# Substitutions in a minibinder against a bacterial HTH tetR-type domain-containing protein

The target is a bacterial HTH tetR-type domain-containing protein.

Target sequence: MKKDGRKLRSESTTDHILNTAIRIARKGNIDDMSFNSIAKEAKIGTRTIFRHFKDQETLQENLDIKLGEEFSSAFAKINIEDNLEKRIENLSTILIKLYSKNQNIIRWSLRNIWRDKNSRKNMFSWNKILRSYVYSILPEILEKKKPEREIIFECTSFIFFLRLKIVQSLSEDQIKEIFVLNTKKYLS

Starting binder sequence: MPDLAKLVFGGDPEAVAKEIAKTIKKIKKVIKEVEKEGELSPKNKRKLLSNLVILKTLLEAYKEAISQ

All structures and binding effects described here are predicted by computation, and none has been measured.

## 1. Mutant D3S

D3S is predicted to leave the stability of the complex essentially unchanged. Asp3, in the binder's N-terminal loop, only grazes target Ser125, and serine does the same. The starting design remains the parent sequence, the best design so far, on which the next mutant is built.

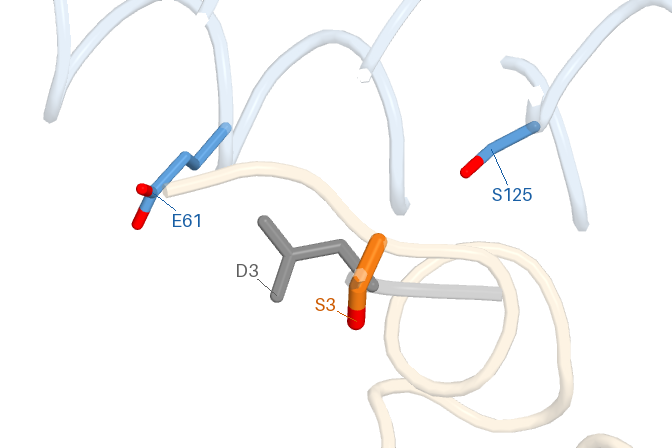
D3S near target Glu61 and Ser125, with the old side chain in gray, the new one in orange and target residues in blue. Dashes in these pictures mark polar contacts in a single prediction; the text goes by what most predictions agree on, which may be fewer bonds.

## 2. Mutant I54F

I54F is predicted to destabilize the complex and is discarded. Ile54, in the binder's third helix, rests against target Ser136, whereas phenylalanine only brushes target Ser132 and Tyr133. The rigid ring may be unable to settle where the branched aliphatic side chain fits.

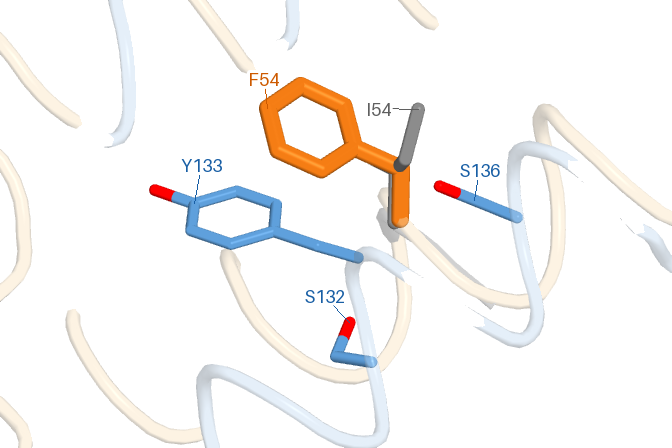
I54F with target Ser132, Tyr133 and Ser136.

## 3. Mutant G11K

G11K is predicted to stabilize the complex greatly, and this mutant becomes the parent sequence. Neither glycine nor lysine at this loop position makes a lasting contact with the target, but the binder shifts its placement. Binder Leu7 leaves target Asp64, Ser125 and Trp126, while binder Met1 settles against target Phe75, Ala76 and Tyr133. The benefit may come from covering this hydrophobic patch, although the contacts do not show how lysine prompts the shift.

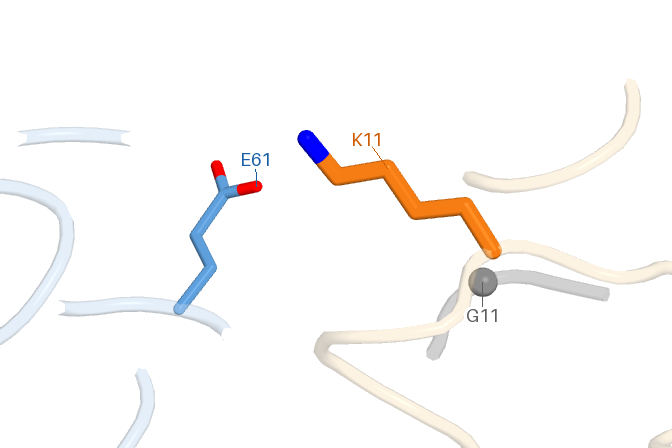
G11K near target Glu61, with the old binder superimposed on the new pose.

## 4. Mutant E60D

Predicted stability is about the same with E60D, which is not adopted. Glu60, in the binder's third helix, is by now in only marginal contact with target Lys128, and the shorter aspartate has no persistent partner. This charge pair appears to contribute little.

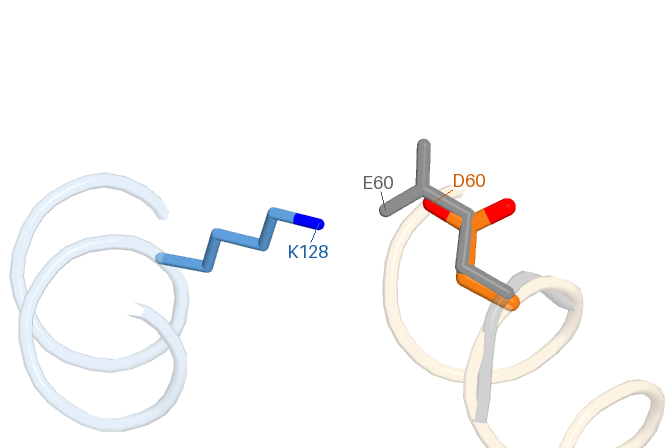
E60D with target Lys128.

## 5. Mutant P2A

P2A is predicted neither to stabilize nor to destabilize the complex, so the parent sequence stands. Both proline and alanine in this binder loop form a hydrogen bond to target Tyr133 through their backbone, which plausibly explains why the side chain can be exchanged.

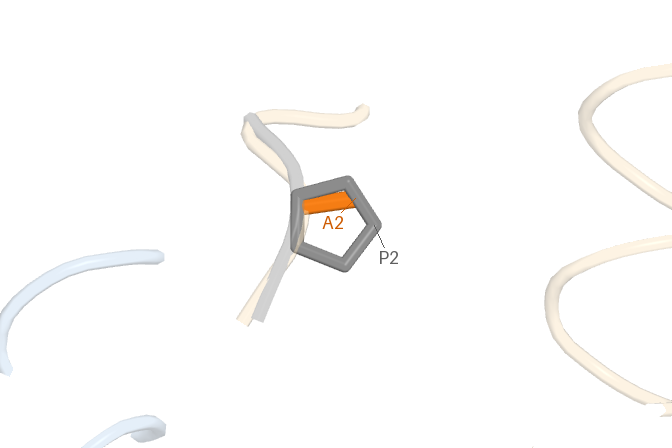
P2A, with no target residue near enough to be drawn.

## 6. Mutant S50N

The substitution S50N is predicted to destabilize the complex and is dropped. Ser50, in the binder's third helix, lies against target Ile80 and Ser136 and hydrogen-bonds to the backbone of the latter. Asparagine preserves these contacts, so they do not explain the result, though a larger side chain may fit less comfortably.

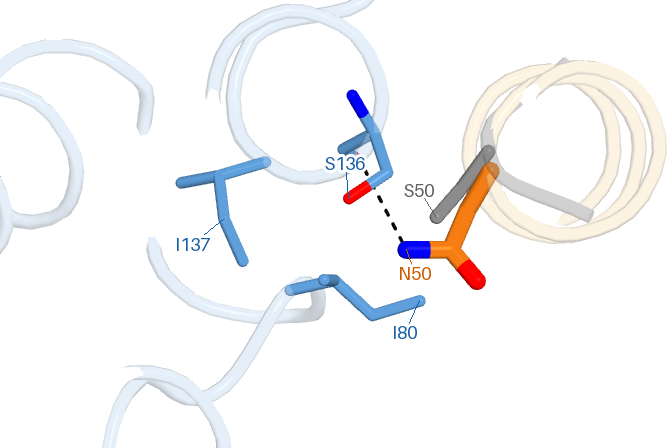
S50N with target Ile80, Ser136 and Ile137.

## 7. Mutant I54N

A less stable complex is predicted for I54N, and the binder keeps Ile54. Its packing against target Ser136 gives way to glancing contacts with that residue and target Ser132. Since both an aromatic ring and a polar amide loosen this contact, the site seems to prefer the shape and nonpolar surface of isoleucine.

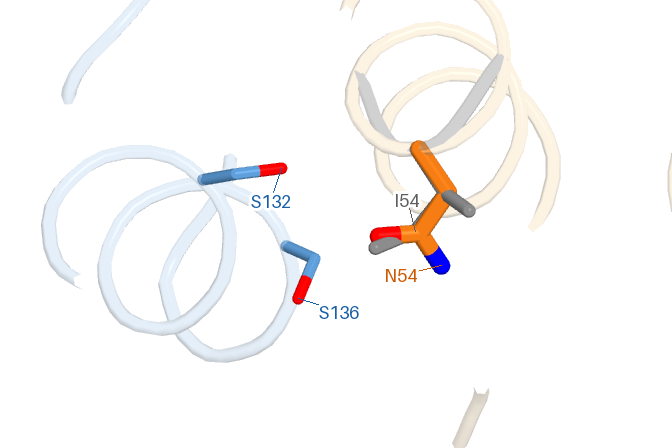
I54N with target Ser132 and Ser136.

## 8. Mutant L4A

L4A, in the binder's first helix, is predicted to destabilize the complex and is not retained. Like leucine, alanine touches target Ile129 and Tyr133 and forms a backbone hydrogen bond to the tyrosine. With the partners unchanged, the likely cost is that a methyl group buries less hydrophobic surface.

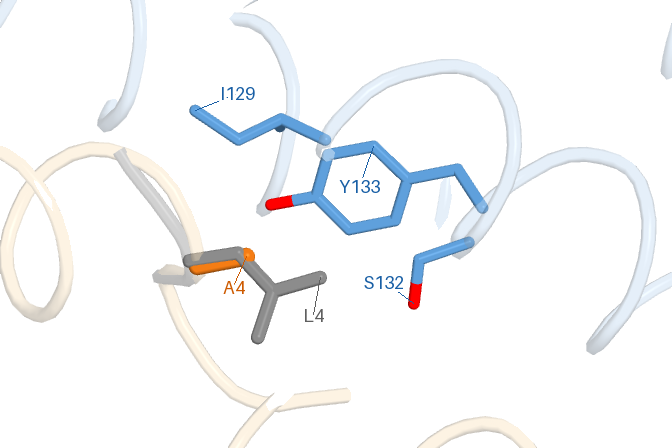
L4A with target Ile129, Ser132 and Tyr133.

## 9. Mutant D3E/S50L

D3E/S50L is predicted to destabilize the complex severely, and neither substitution is kept. Binder Glu3 hydrogen-bonds to target Ser72, against which aspartate had packed. Binder Leu50 lies against target Tyr135 and Ser136, giving up serine's contact with target Ile80 and its hydrogen bond to the Ser136 backbone. Binder Met1 also moves from target Phe75, Ala76 and Ile137 to Ser132 and Ser136. The lost hydrogen bond and displaced methionine are plausible causes, but this mutant cannot separate the two substitutions.

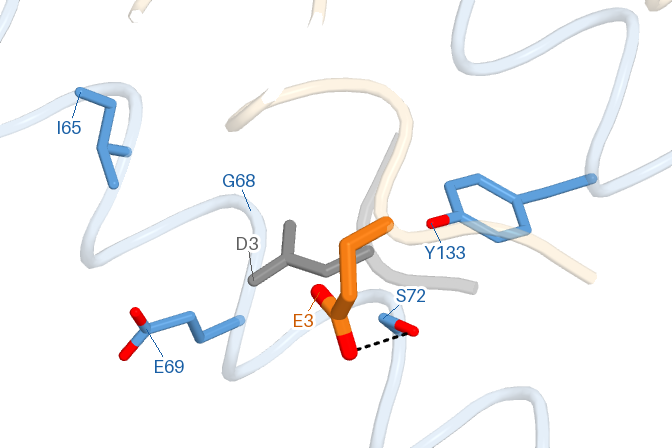
D3E with target Ile65, Gly68, Glu69, Ser72 and Tyr133.

## 10. Mutant F9M/L49K

F9M/L49K is predicted to stabilize the complex, and both substitutions join G11K in the parent sequence. In the binder's first helix, Met9 retains phenylalanine's contacts with target Asp64, Ser125, Trp126 and Ile129, but not those with Ile65 and Asn122. In the third helix, binder Lys49 stays against target Pro139, releases target Leu142 and takes over the salt bridge to target Glu143 from binder Lys45.

Lysine may suit this site because it offers both a nonpolar stem and a charged tip, but neither substitution can be credited alone. The gain comes even though binder Asp3 and Lys11 now approach like charges on target Glu69 and Lys121, respectively.

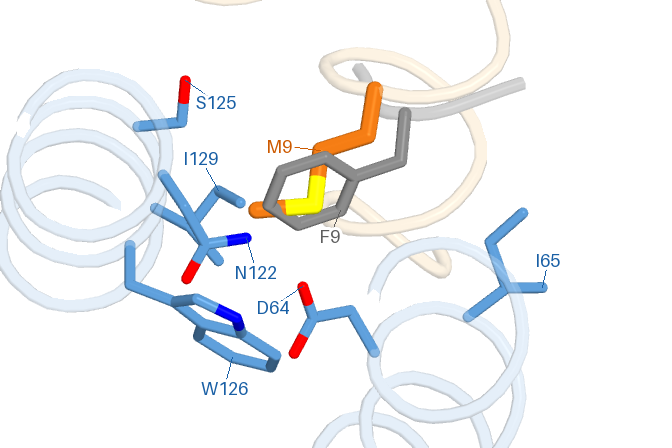
F9M with target Asp64, Ile65, Asn122, Ser125, Trp126 and Ile129.

## 11. Mutant D3E

On its own, D3E has no appreciable effect on predicted stability and is not adopted. Binder Glu3 loses aspartate's packing against target Glu69 and Ser72 while staying near the negative charge of Glu69. This tolerance points to S50L as the more likely liability in D3E/S50L, although the parent sequence has since changed.

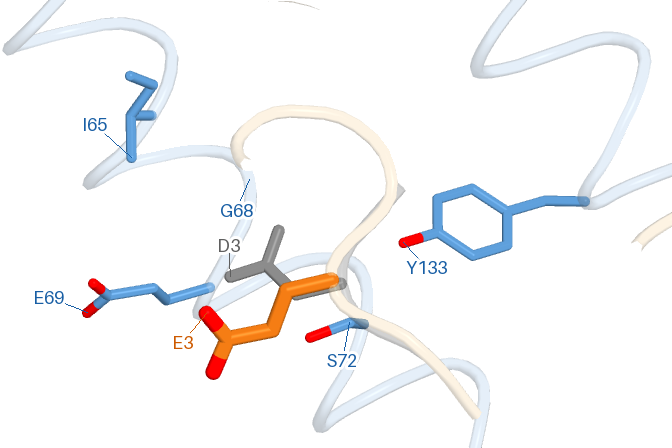
D3E beside target Ile65, Gly68, Glu69, Ser72 and Tyr133.

## 12. Mutant D3N

With D3N, the complex is predicted to be about as stable as before, and the parent sequence is retained. The neutral amide removes the like-charge pairing with target Glu69, hydrogen-bonds to the backbone of target Ile65 and touches target Gly68. Binder Met1 meanwhile trades target Ile137 for Ser72. Either these changes offset one another or the repulsion costs little.

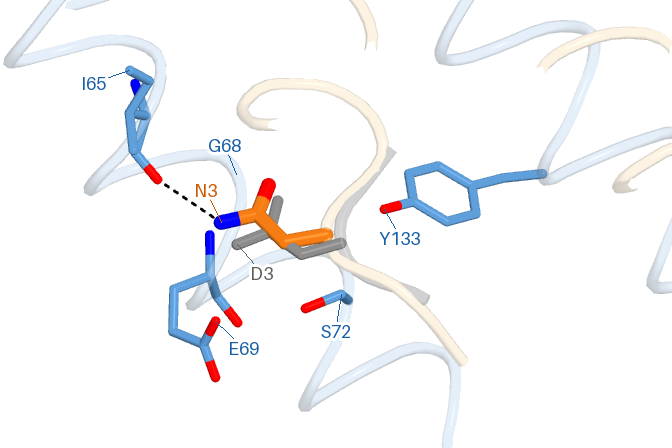
D3N with target Ile65, Gly68, Glu69, Ser72 and Tyr133.

## 13. Mutant L4I/K45H

Together, the substitutions L4I/K45H are predicted to destabilize the complex, and both are set aside. Binder Ile4 keeps its contacts with target Tyr133 but exchanges target Ile129 for Ser132. Nearby, binder Pro2 loses its backbone hydrogen bond to that tyrosine as binder Ala5 gains one. In the third helix, binder His45 lacks even the faint contact that lysine made with target Glu143. Branching closer to the backbone at position 4 may disturb the N-terminal fit, but a contribution from histidine cannot be excluded.

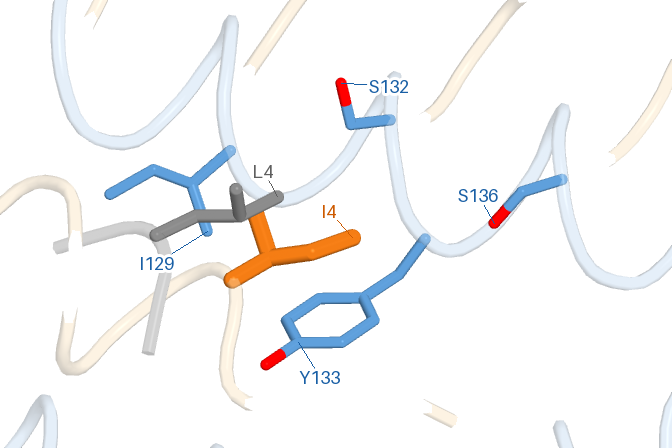
L4I with target Ile129, Ser132, Tyr133 and Ser136.

## 14. Mutant M9K

Destabilization of the complex is predicted for M9K, so the binder keeps Met9. Lysine still reaches target Asp64 and Trp126 and adds a hydrogen bond to target Asn122, but no longer meets target Ser125 and Ile129. The new polar bond apparently does not repay the lost packing and the cost of partly burying a charge.

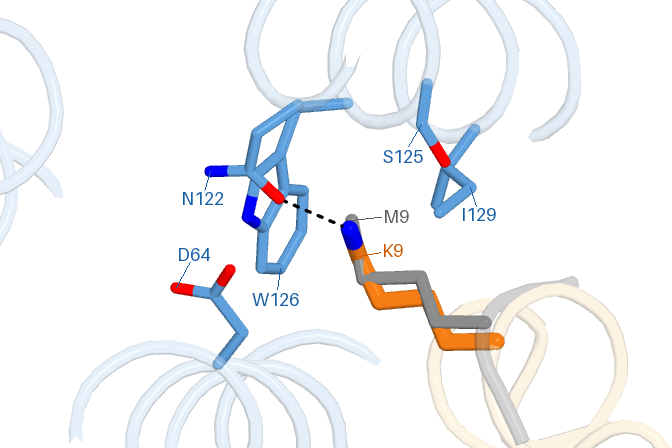
M9K with target Asp64, Asn122, Ser125, Trp126 and Ile129.

## 15. Mutant R46F

R46F is predicted to destabilize the complex and is not carried forward. Arg46, in the binder's third helix, hydrogen-bonds to the backbone of target Ile80 and Glu81 and lies against target Ile80 and Pro139. Phenylalanine retains only the proline contact, and binder Ser50 also loses touch with Ile80. Arginine's hold on this target loop seems to outweigh any repulsion from nearby target Arg87.

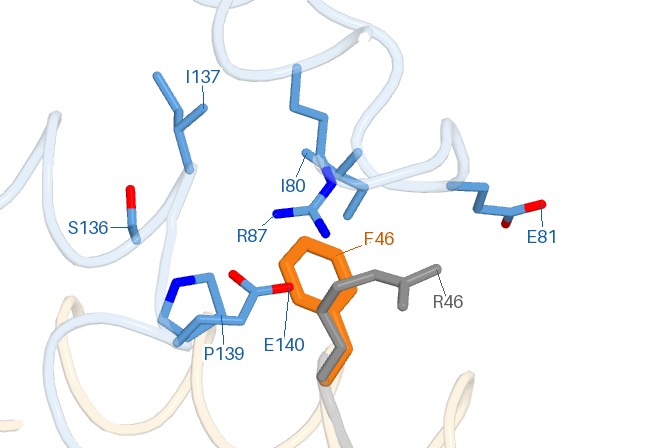
R46F with target residues including Ile80, Glu81, Arg87 and Pro139.

## 16. Mutant M1N/T57H

A large destabilization of the complex is predicted for M1N/T57H, and the parent sequence stands. Binder Met1 covers target Phe75, Ala76, Tyr133 and Ile137, whereas asparagine merely skims target Ser72. In the third helix, binder His57 keeps threonine's packing and hydrogen bond with target Ser132 and extends to target Lys128 and Ile129, while binder Met9 loses contact with that isoleucine. Exposure of the hydrophobic patch, crowding by histidine, or both could be responsible.

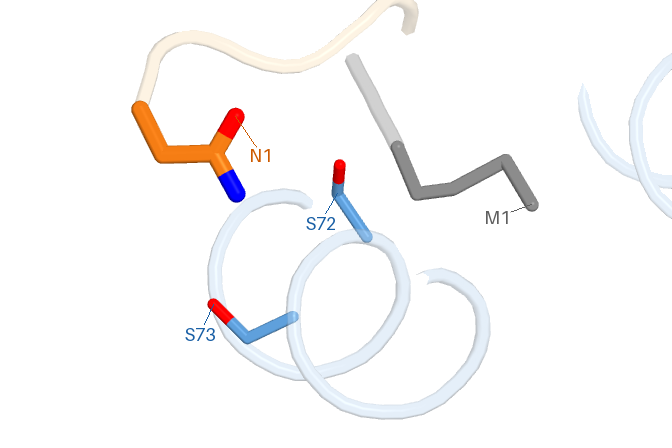
M1N near target Ser72 and Ser73, with the old binder superimposed on the new pose.

## 17. Mutant M1T

M1T leaves the predicted stability of the complex much the same and is not adopted. Binder Thr1 keeps methionine's contacts with target Ala76 and Tyr133 but not with Phe75 and Ile137. Partial coverage of the patch may therefore suffice. Asparagine left the patch altogether, so this result does not settle which substitution harms M1N/T57H.

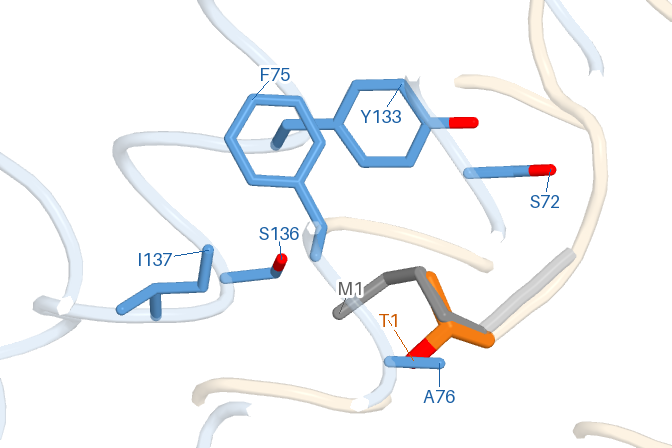
M1T with target Ser72, Phe75, Ala76, Tyr133, Ser136 and Ile137.

## The final design and the preferences of the target

The best design overall carries F9M/G11K/L49K and is predicted to form a far more stable complex than the starting binder.

Final binder sequence: MPDLAKLVMGKDPEAVAKEIAKTIKKIKKVIKEVEKEGELSPKNKRKLKSNLVILKTLLEAYKEAISQ

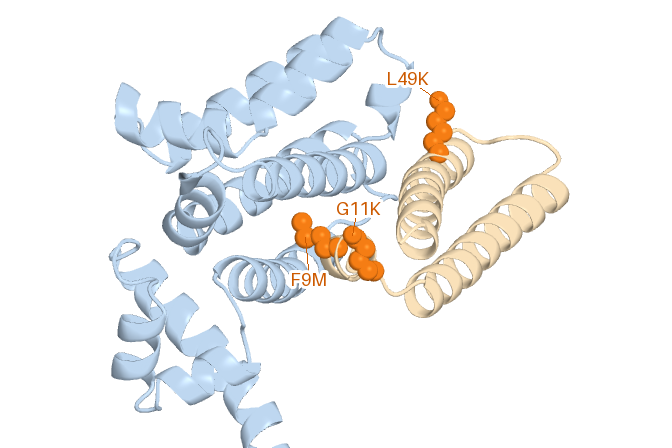
The final complex, with the target in pale blue, the binder in pale orange and the side chains that differ from the start as orange spheres.

At the binder's N-terminal end, the predictions favor nonpolar packing: methionine or threonine at position 1 against target Ala76 and Tyr133, leucine at position 4 against target Ile129 and Tyr133, and a hydrophobic residue such as methionine at position 9 against target Trp126 and Ile129. Binder Lys11 appears to promote this arrangement indirectly.

Along the binder's third helix, they favor arginine at position 46 to bond with the backbone of target Ile80 and Glu81, and a small serine at position 50 and an aliphatic isoleucine at position 54, both against target Ser136. Lysine at position 49, paired with target Glu143, is favored in combination with F9M. Binder Lys47 pairs with target Glu81, and binder Val53 and Thr57 meet target Ser132, though their individual contributions are untested.

Binder positions 2, 3 and 60 tolerate the single substitutions tried. The predictions disfavor trimming position 4 to alanine, placing lysine at position 9, exchanging the arginine at position 46 for a nonpolar ring, enlarging position 50, and putting an aromatic ring or an amide at position 54.